# Mutating a nanobody against a PRC-barrel protein

Our target is a PRC-barrel domain-containing protein from Methanobacteriaceae: MKVTDFLGKRVVDRKAIEIGKVDDLIIEPETAMIKGIVISTGDFGLRRTDLFITPSQIEEVGDYVLLKNEKSDIREVKDSDLE

Our starting binder is a nanobody, numbered sequentially along its chain: EVQLQASGGGFVQPGGSLRLSCAASGYLGSFLAMGWFRQAPGKEREFVSAITSLNAVITYYADSVKGRFTISRDNSKNTVYLQMNSLRAEDTATYYCAPLRNIDPRYNLDKIEYWGQGTQVTVSS

In silico complex, binder last:
């Protein structure tokens, strides 16, 4: 799958409740490893909260990205994740 | 364009069973799920059940139908079913199917883009 096809996919939690979209990939270029996936939420109107997942949290990828976890179990992005 | 056809309604006595079908045609790849809804005369349309189109099967039921109704799908026929058992007079309604972009029960019916034609279910002695 091309990265440009993966970016922007709608993300749903274990209960199929939409939580956001794939916003960015955190990679290690020297190993071509994906270290994490940033999910933009765009929720709550007043501010946005980005979430961080690892590839192991993905249950399936199709038109949607289905996660193994509920939204409440998914942590927010930290500055250290983006390095 | 998505087209939906609900069928399988009829007249049944209390305690009886019916199986509804919703055949879909057109592109459904952008929709997360298929839902069943119902509307009794003089009442607002209400949620009954939903099933995801994901490989992982995730289902939801309204509390009033849990344990009596079972939603399922047949991918080879692009069809969703609602098996209705232990039917009661209060289940009498027109039943509709619709594609869903979100399965979250906090969403209201105003966000549903397409409705199938309804099929009448009448439960009376």
């Amino acid at each position: 799958m091309k990265v440009t096809d993966f970016l922007g996919k709608r993300v749903v939690d274990r209960k199929a409740i939409e939580i956001g979209k794939v916003d960015d990939l955190i990679i290690e270029p020297e190993t071509a490893m994906i270290k994490g996936i940033v999910i933009s939420t765009g929720d709550f109107g007043l501010r946005r909260t980005d979430l961080f997942i690892t590839p192991s949290q993905i249950e399936e990828v199709g038109d949607y990205v289905l996660l193994k976890n509920e939204k409440s179990d998914i942590r927010e992005v930290k500055d250290s994740d983006l390095e | 364009e998505v087209q939906l056809q609900a069928s399988g309604g009829g007249f049944v006595q209390p305690g009886g069973s019916l199986r509804l079908s919703c055949a879909a045609s057109g592109y459904l790849g952008s929709f997360l799920a298929m839902g069943w809804f119902r509307q009794a005369p003089g009442k607002e349309r209400e949620f009954v059940s939903a099933i995801t189109s994901l490989n992982a099967v995730i289902t939801y039921y309204a509390d009033s139908v849990k344990g009596r109704f079972t939603i399922s799908r047949d991918n080879s026929k692009n069809t969703v079913y609602l098996q209705m058992n232990s039917l009661r007079a209060e289940d009498t309604a027109t039943y509709y199917c619709a594609p869903l972009r979100n399965i979250d029960p906090r969403y209201n019916l105003d966000k549903i883009e397409y409705w199938g034609q309804g099929t009448q279910v009448t439960v009376s002695s």

Every structure and binding effect we discuss is computed, and none is measured.

1. We begin with binder Leu32 to Val, in CDR1, and predicted affinity falls sharply. Leucine rests against the target's Val12 and Tyr64, while the valine variant cannot be placed reliably. Perhaps the shorter side chain leaves this hydrophobic patch underfilled. The starting design remains our baseline, the design to beat.

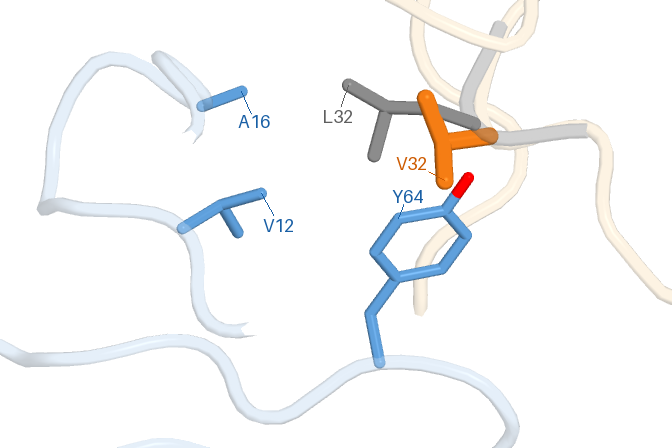
Leu32 to Val, overlaid on the earlier pose near Val12, Ala16 and Tyr64, with the old side chain gray, the new one orange and target residues blue. Only one of the repeated predictions is pictured each time, with dashes for its possible hydrogen bonds; the discussion ignores those that don't recur across predictions.

2. The variant combining Leu32 to Val, Ala56 to Arg in CDR2 and Ile103 to Met in CDR3 looks like a better binder in the prediction. Val32 now touches target Ala16 as well as Val12 and Tyr64, so valine's effect evidently depends on context. Met103 keeps the contact with target Ala16 and adds a backbone-to-backbone hydrogen bond there. Position 56 loses its backbone bond to target Glu60 and sits near the like-charged Arg14, while binder Tyr27 and Ser30 gain hydrogen bonds to target Asp63 and Arg10. We cannot yet divide the credit, and all three mutations enter the baseline.

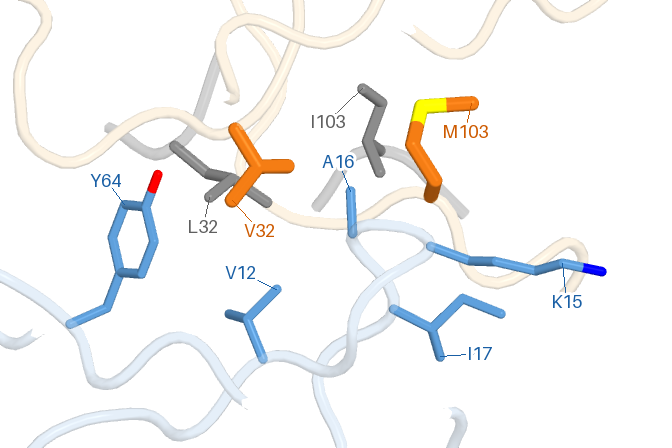
Leu32 to Val and Ile103 to Met, with target Val12, Ala16, Ile17 and Tyr64.

3. Leu54 to Phe, in CDR2: a better binder, as predicted. Leucine touches target Ala16, Tyr64 and Leu66; phenylalanine touches only Ala16 and Leu66, and binder Arg56 settles against target Arg14. The flat ring may fit this nonpolar surface more closely. We carry Phe54 forward.

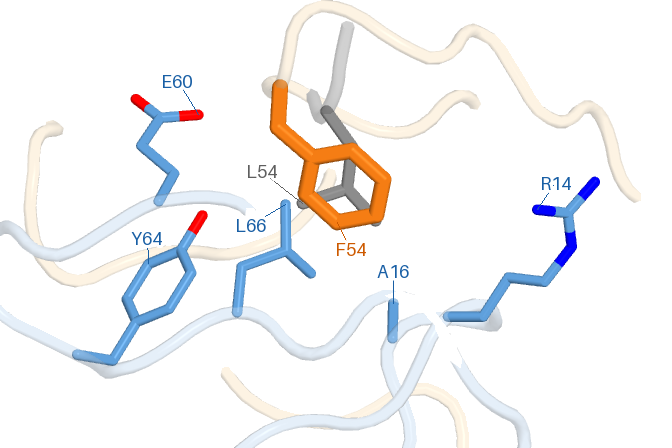
Leu54 to Phe, with target Ala16, Tyr64 and Leu66.

4. Next we revert Met103 to Ile, and predicted affinity falls. Both residues touch target Ala16 and bond to its backbone, but binder Asp104 loses contact with target Ile17, and Arg56 with target Arg14. Flexible, unbranched methionine may let the loop settle better, so we keep it.

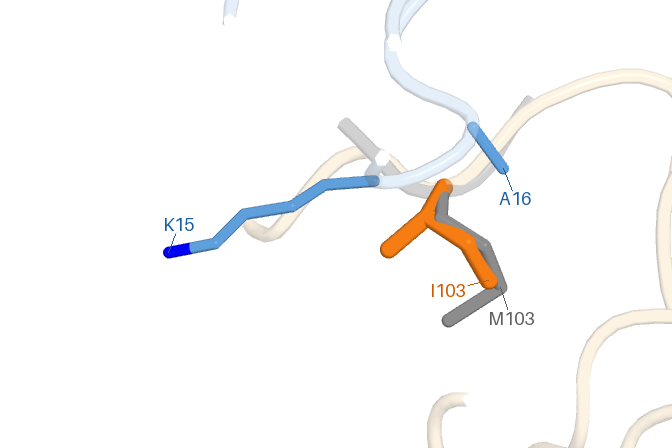
Met103 to Ile, with target Lys15 and Ala16.

5. The variant with Arg56 to Tyr, plus Asn102 to Glu and Asp104 to Lys in CDR3, looks far worse in the model and has no dependable placement. In the baseline, Arg56 forms a salt bridge with target Glu59, Asn102 bonds to the backbone of target Glu18, and Asp104 touches target Ile17. Losing the bridge or putting an acid beside Glu18 could each hurt. We keep none of these.

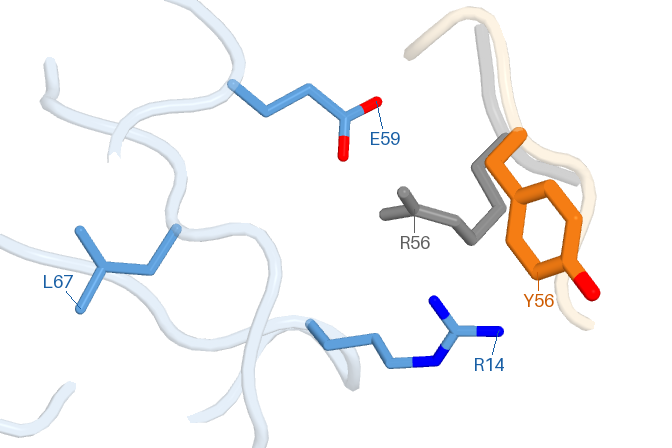
Arg56 to Tyr, overlaid on the earlier pose near target Arg14, Glu59 and Leu67.

6. Ile58 to Thr, in CDR2: essentially no change in predicted binding. Isoleucine only grazes target Arg14 and Lys15, and threonine grazes Arg14, while binder Phe31 gains a backbone bond to target Tyr64. Such a light contact apparently tolerates a polar group. Ile58 stays.

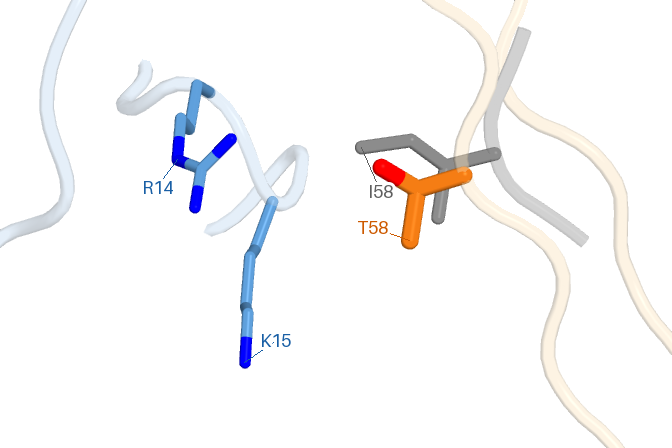
Ile58 to Thr, with target Arg14 and Lys15.

7. Now we change Pro105 to Asp, in CDR3, and predicted affinity rises. Neither residue makes a lasting contact with the target. Binder Phe31 gains its backbone bond to target Tyr64, but that also appeared last round without benefit, so the contacts don't explain the result. Replacing rigid proline may let the loop relax. Asp105 joins the baseline.

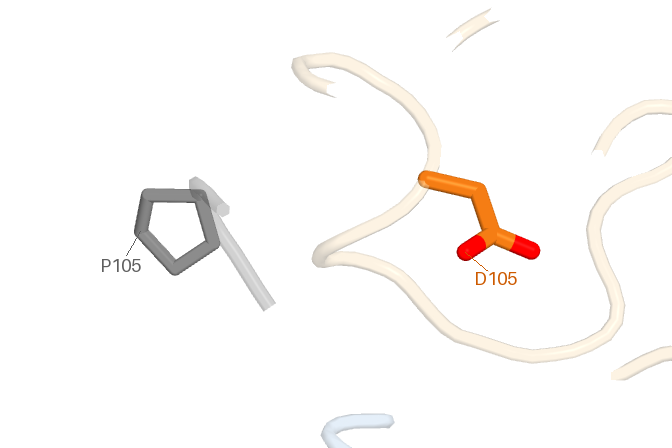
Pro105 to Asp, with the old binder overlaid on the new pose and no target residue close enough to draw.

8. The variant with Phe54 to Leu, Arg56 to Gly and Asp104 to Ser looks much worse computationally, and its position on the target is uncertain. It gives up the ring against target Ala16 and Leu66, and the arginine that bridges to Glu59 and bonds to Arg14's backbone. Asp104 only brushes target Ile17, so I suspect the CDR2 losses, though none is isolated. The baseline stands.

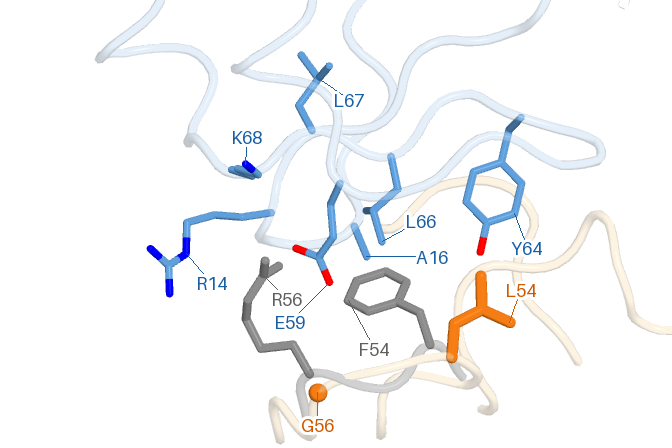
Phe54 to Leu and Arg56 to Gly, overlaid on the earlier pose near target Arg14, Ala16, Glu59 and Leu66.

9. Val32 to Leu, Phe54 to Leu and Asp104 to Ser: a worse binder, by prediction. Both leucines lose touch with target Ala16, and Ser104 makes no steady contact. Binder Asn55 and Arg56 bond to target Glu60, while Ser30's bond to target Arg10 disappears. The binder seems to slip toward its starting arrangement, and we discard the set.

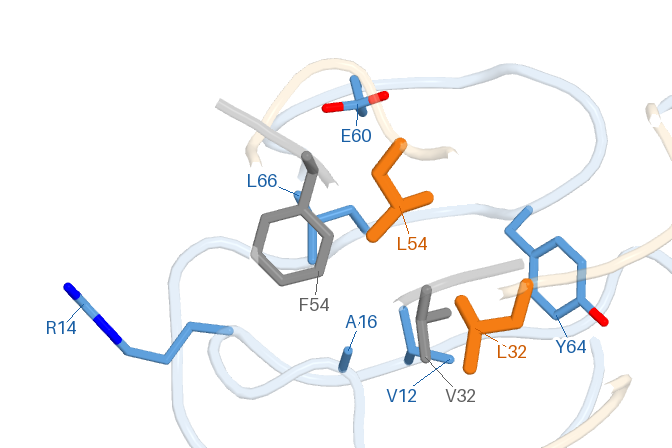
Phe54 to Leu and Val32 to Leu, with target Val12, Ala16, Glu60, Tyr64 and Leu66.

10. We mutate Thr52 to Leu, in CDR2, and predicted affinity drops steeply. Threonine only skims target Ala16, yet with leucine no reliable complex emerges. This spot may be short of room, or threonine may support the loop's shape. Thr52 stays.

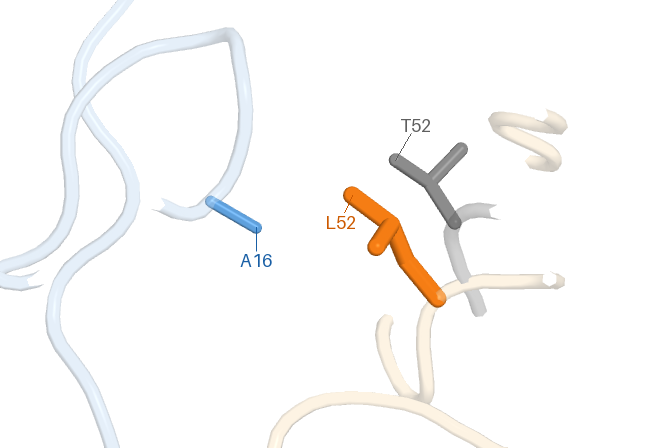
Thr52 to Leu, with target Ala16.

11. The Asn102 to Val variant looks like a weaker binder in the model. Valine still touches target Glu18, but its side chain cannot make asparagine's hydrogen bond to that backbone. Binder Asp104 takes up the bond, bringing its negative charge near Glu18. A neutral polar group seems better suited here, and we retain Asn102.

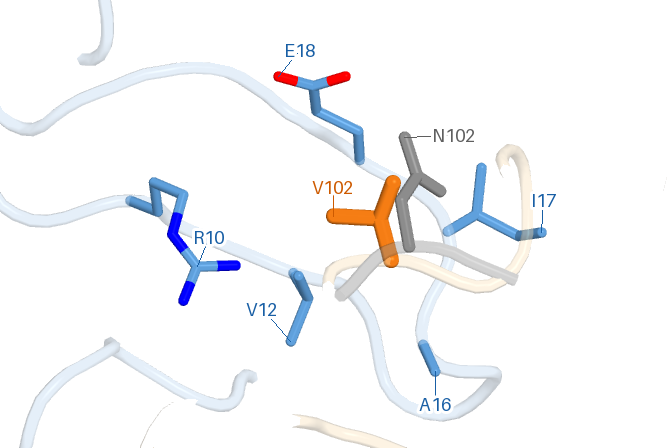
Asn102 to Val, with target Ala16, Ile17 and Glu18.

12. Val32 to Leu, Phe54 to Leu and Ile58 to Val: a far worse predicted binder. Val58 touches target Ala16 as well as Lys15, but both leucines again lose Ala16. Binder Tyr27 releases target Asp63, Ser30 trades target Arg10 for Tyr64, and Asn55 returns to target Glu60. This resembles the slip of round 9, and we keep the baseline.

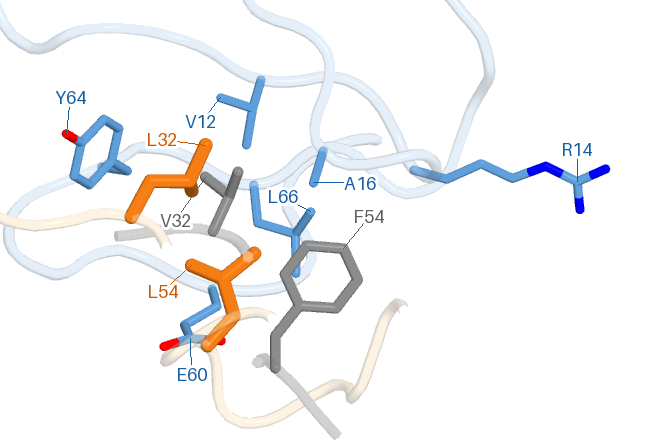
Phe54 to Leu and Val32 to Leu, with target Val12, Ala16, Tyr64 and Leu66.

13. We introduce Ser30 to His and Phe31 to Ile in CDR1, along with Arg56 to Gln, and predicted affinity falls a long way. His30 bonds through its backbone to target Tyr64 instead of Arg10, and Ile31 loses the bond to Tyr64. Neutral Gln56 cannot form a salt bridge and merely brushes target Glu59, Glu60 and Leu66. Either loop could be responsible, and nothing is carried forward.

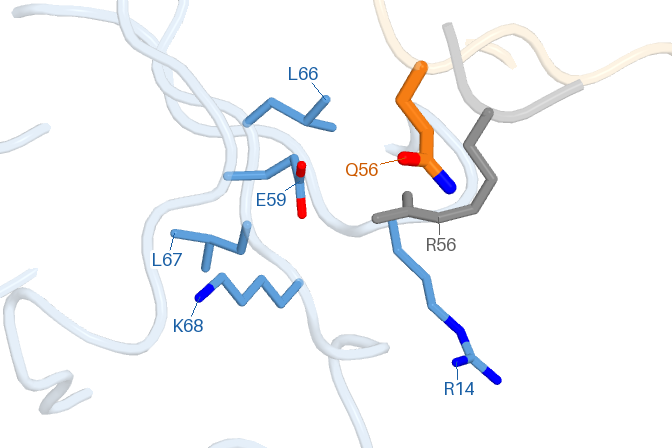
Arg56 to Gln, with target Arg14, Glu59 and Leu66.

14. The variant with Tyr27 to Asn in CDR1, Phe54 to Val and Arg56 to Lys looks far worse in the prediction. Asn27 hardly reaches target Asp63, which tyrosine both touches and bonds to. Val54 exchanges target Ala16 for Tyr64. Lys56 stays near target Arg14 but loses the backbone bond and the Glu59 bridge, suggesting that positive charge alone cannot replace arginine's geometry. The blame is unassigned, and the baseline holds.

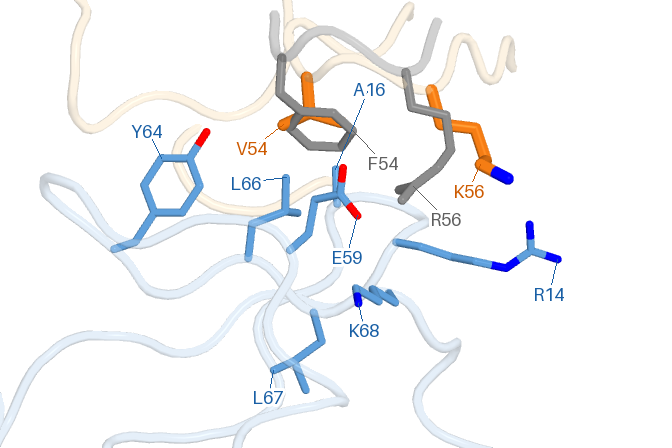
Phe54 to Val and Arg56 to Lys, with target Arg14, Ala16, Glu59, Tyr64 and Leu66.

15. Ser30 to Glu: about the same predicted binding. Glutamate keeps the backbone bond to target Arg10 and adds a salt bridge with it, but also lies against the negative target Asp63. Attraction and repulsion plausibly cancel. We stay with serine.

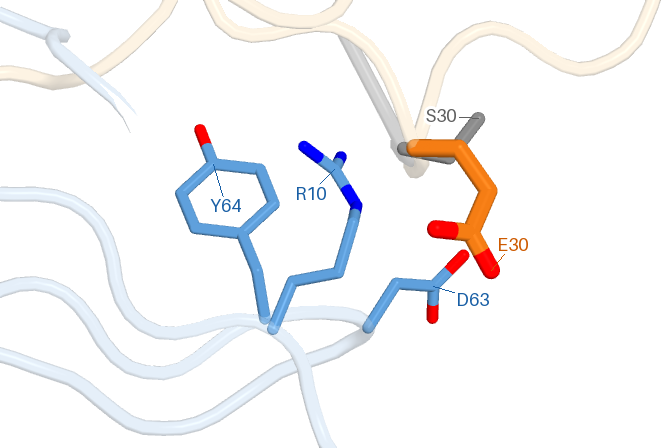
Ser30 to Glu, with target Arg10, Asp63 and Tyr64.

16. We change Thr52 to Asp, and predicted affinity falls heavily. The faint contact with target Ala16 persists. Binder Arg56 gains contacts with target Leu66 and Leu67, while framework Tyr60 loses its bond to the backbone of target Lys15. Since leucine also fares badly, threonine may be shaping CDR2, and we keep it.

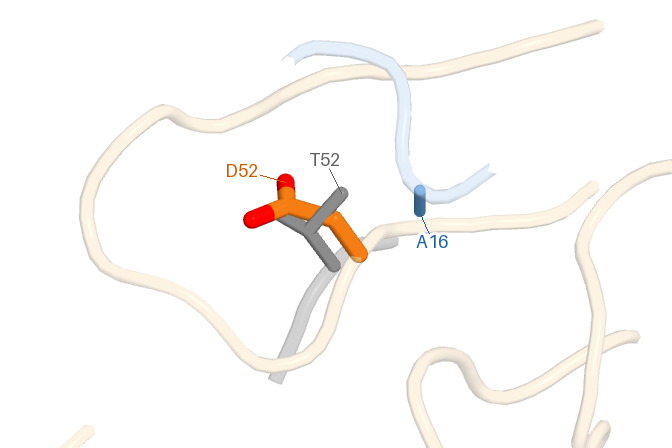
Thr52 to Asp, with target Ala16.

17. The Phe54 to Val variant looks like a poorer binder in the model. Valine touches target Tyr64 and Leu66 but misses Ala16, and binder Tyr60 again loses its bond to target Lys15. Valine is probably too small to span the patch. Phe54 remains.

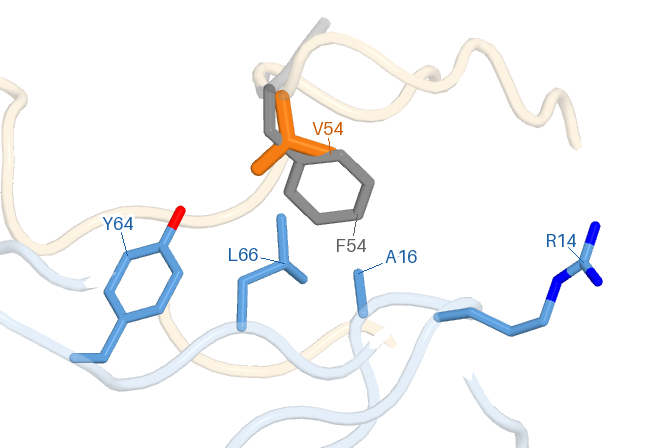
Phe54 to Val, with target Ala16, Tyr64 and Leu66.

18. Thr52 to Ser, Phe54 to Trp and Ile58 to Thr: a much worse binder, as modelled. Ser52 still skims target Ala16, Trp54 spreads onto target Arg14 and Tyr64, and Thr58 bonds to Arg14's backbone, while binder Phe31 loses its bond to Tyr64. Thr58 was neutral on an earlier baseline, so suspicion falls on an oversized ring or the altered position 52. We adopt none of them.

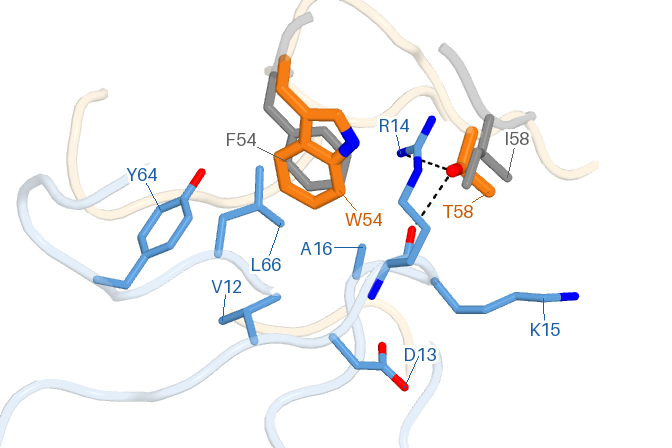
Phe54 to Trp and Ile58 to Thr, with target Arg14, Lys15, Ala16, Tyr64 and Leu66.

19. We revert Phe54 to Leu on its own, and predicted affinity falls. Leucine touches the same target residues, Ala16 and Leu66, though binder Phe31 loses its bond to target Tyr64. As in round 3, the ring's shape seems to matter more than the list of neighbors. We keep Phe54.

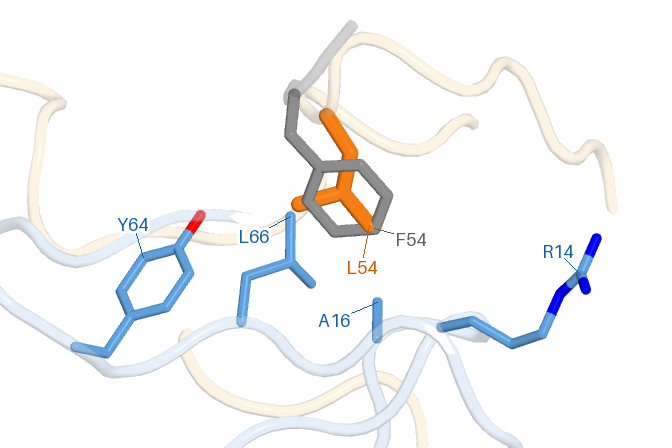
Phe54 to Leu, with target Ala16, Tyr64 and Leu66.

The best design is therefore the baseline from round 7, carrying Leu32 to Val, Leu54 to Phe, Ala56 to Arg, Ile103 to Met and Pro105 to Asp. It is predicted to bind far better than the start, with a confidently modelled interface.

Here is its sequence: EVQLQASGGGFVQPGGSLRLSCAASGYLGSFVAMGWFRQAPGKEREFVSAITSFNRVITYYADSVKGRFTISRDNSKNTVYLQMNSLRAEDTATYYCAPLRNMDDRYNLDKIEYWGQGTQVTVSS

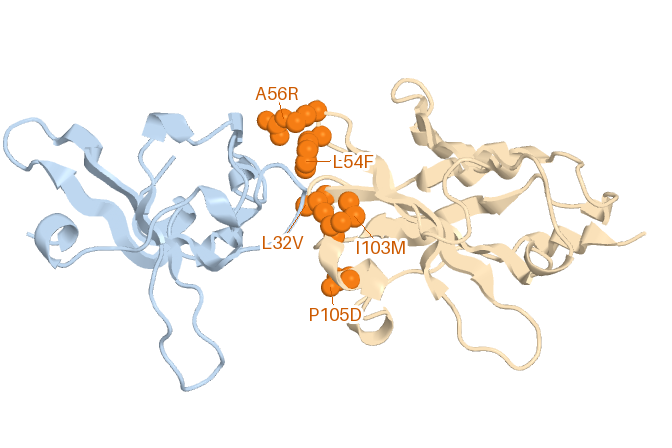
The final complex, with the target pale blue, the binder pale orange and side chains that differ from the start as orange spheres.

So what does this target want? The predictions favor nonpolar cover around its Val12, Ala16, Tyr64 and Leu66: phenylalanine at binder position 54, methionine at 103 and valine at 32, the last only alongside its companion mutations. Around that patch, they favor polar partners. Binder Tyr27 meets target Asp63, Arg56 reaches Glu59 and the Arg14 backbone, and Tyr60 and Asn102 bond to the backbones of Lys15 and Glu18. The backbones of binder residues 30, 31 and 101 hold target Arg10 and Tyr64. The case for Tyr27 and Arg56 rests on combined mutations.

The predictions also favor threonine at 52 and aspartate over proline at 105, though these residues make little or no contact, and they leave some freedom at 30 and 58. They argue against smaller aliphatic residues at 54, leucine or aspartate at 52, valine at 102, and assuming that an added contact will raise predicted affinity.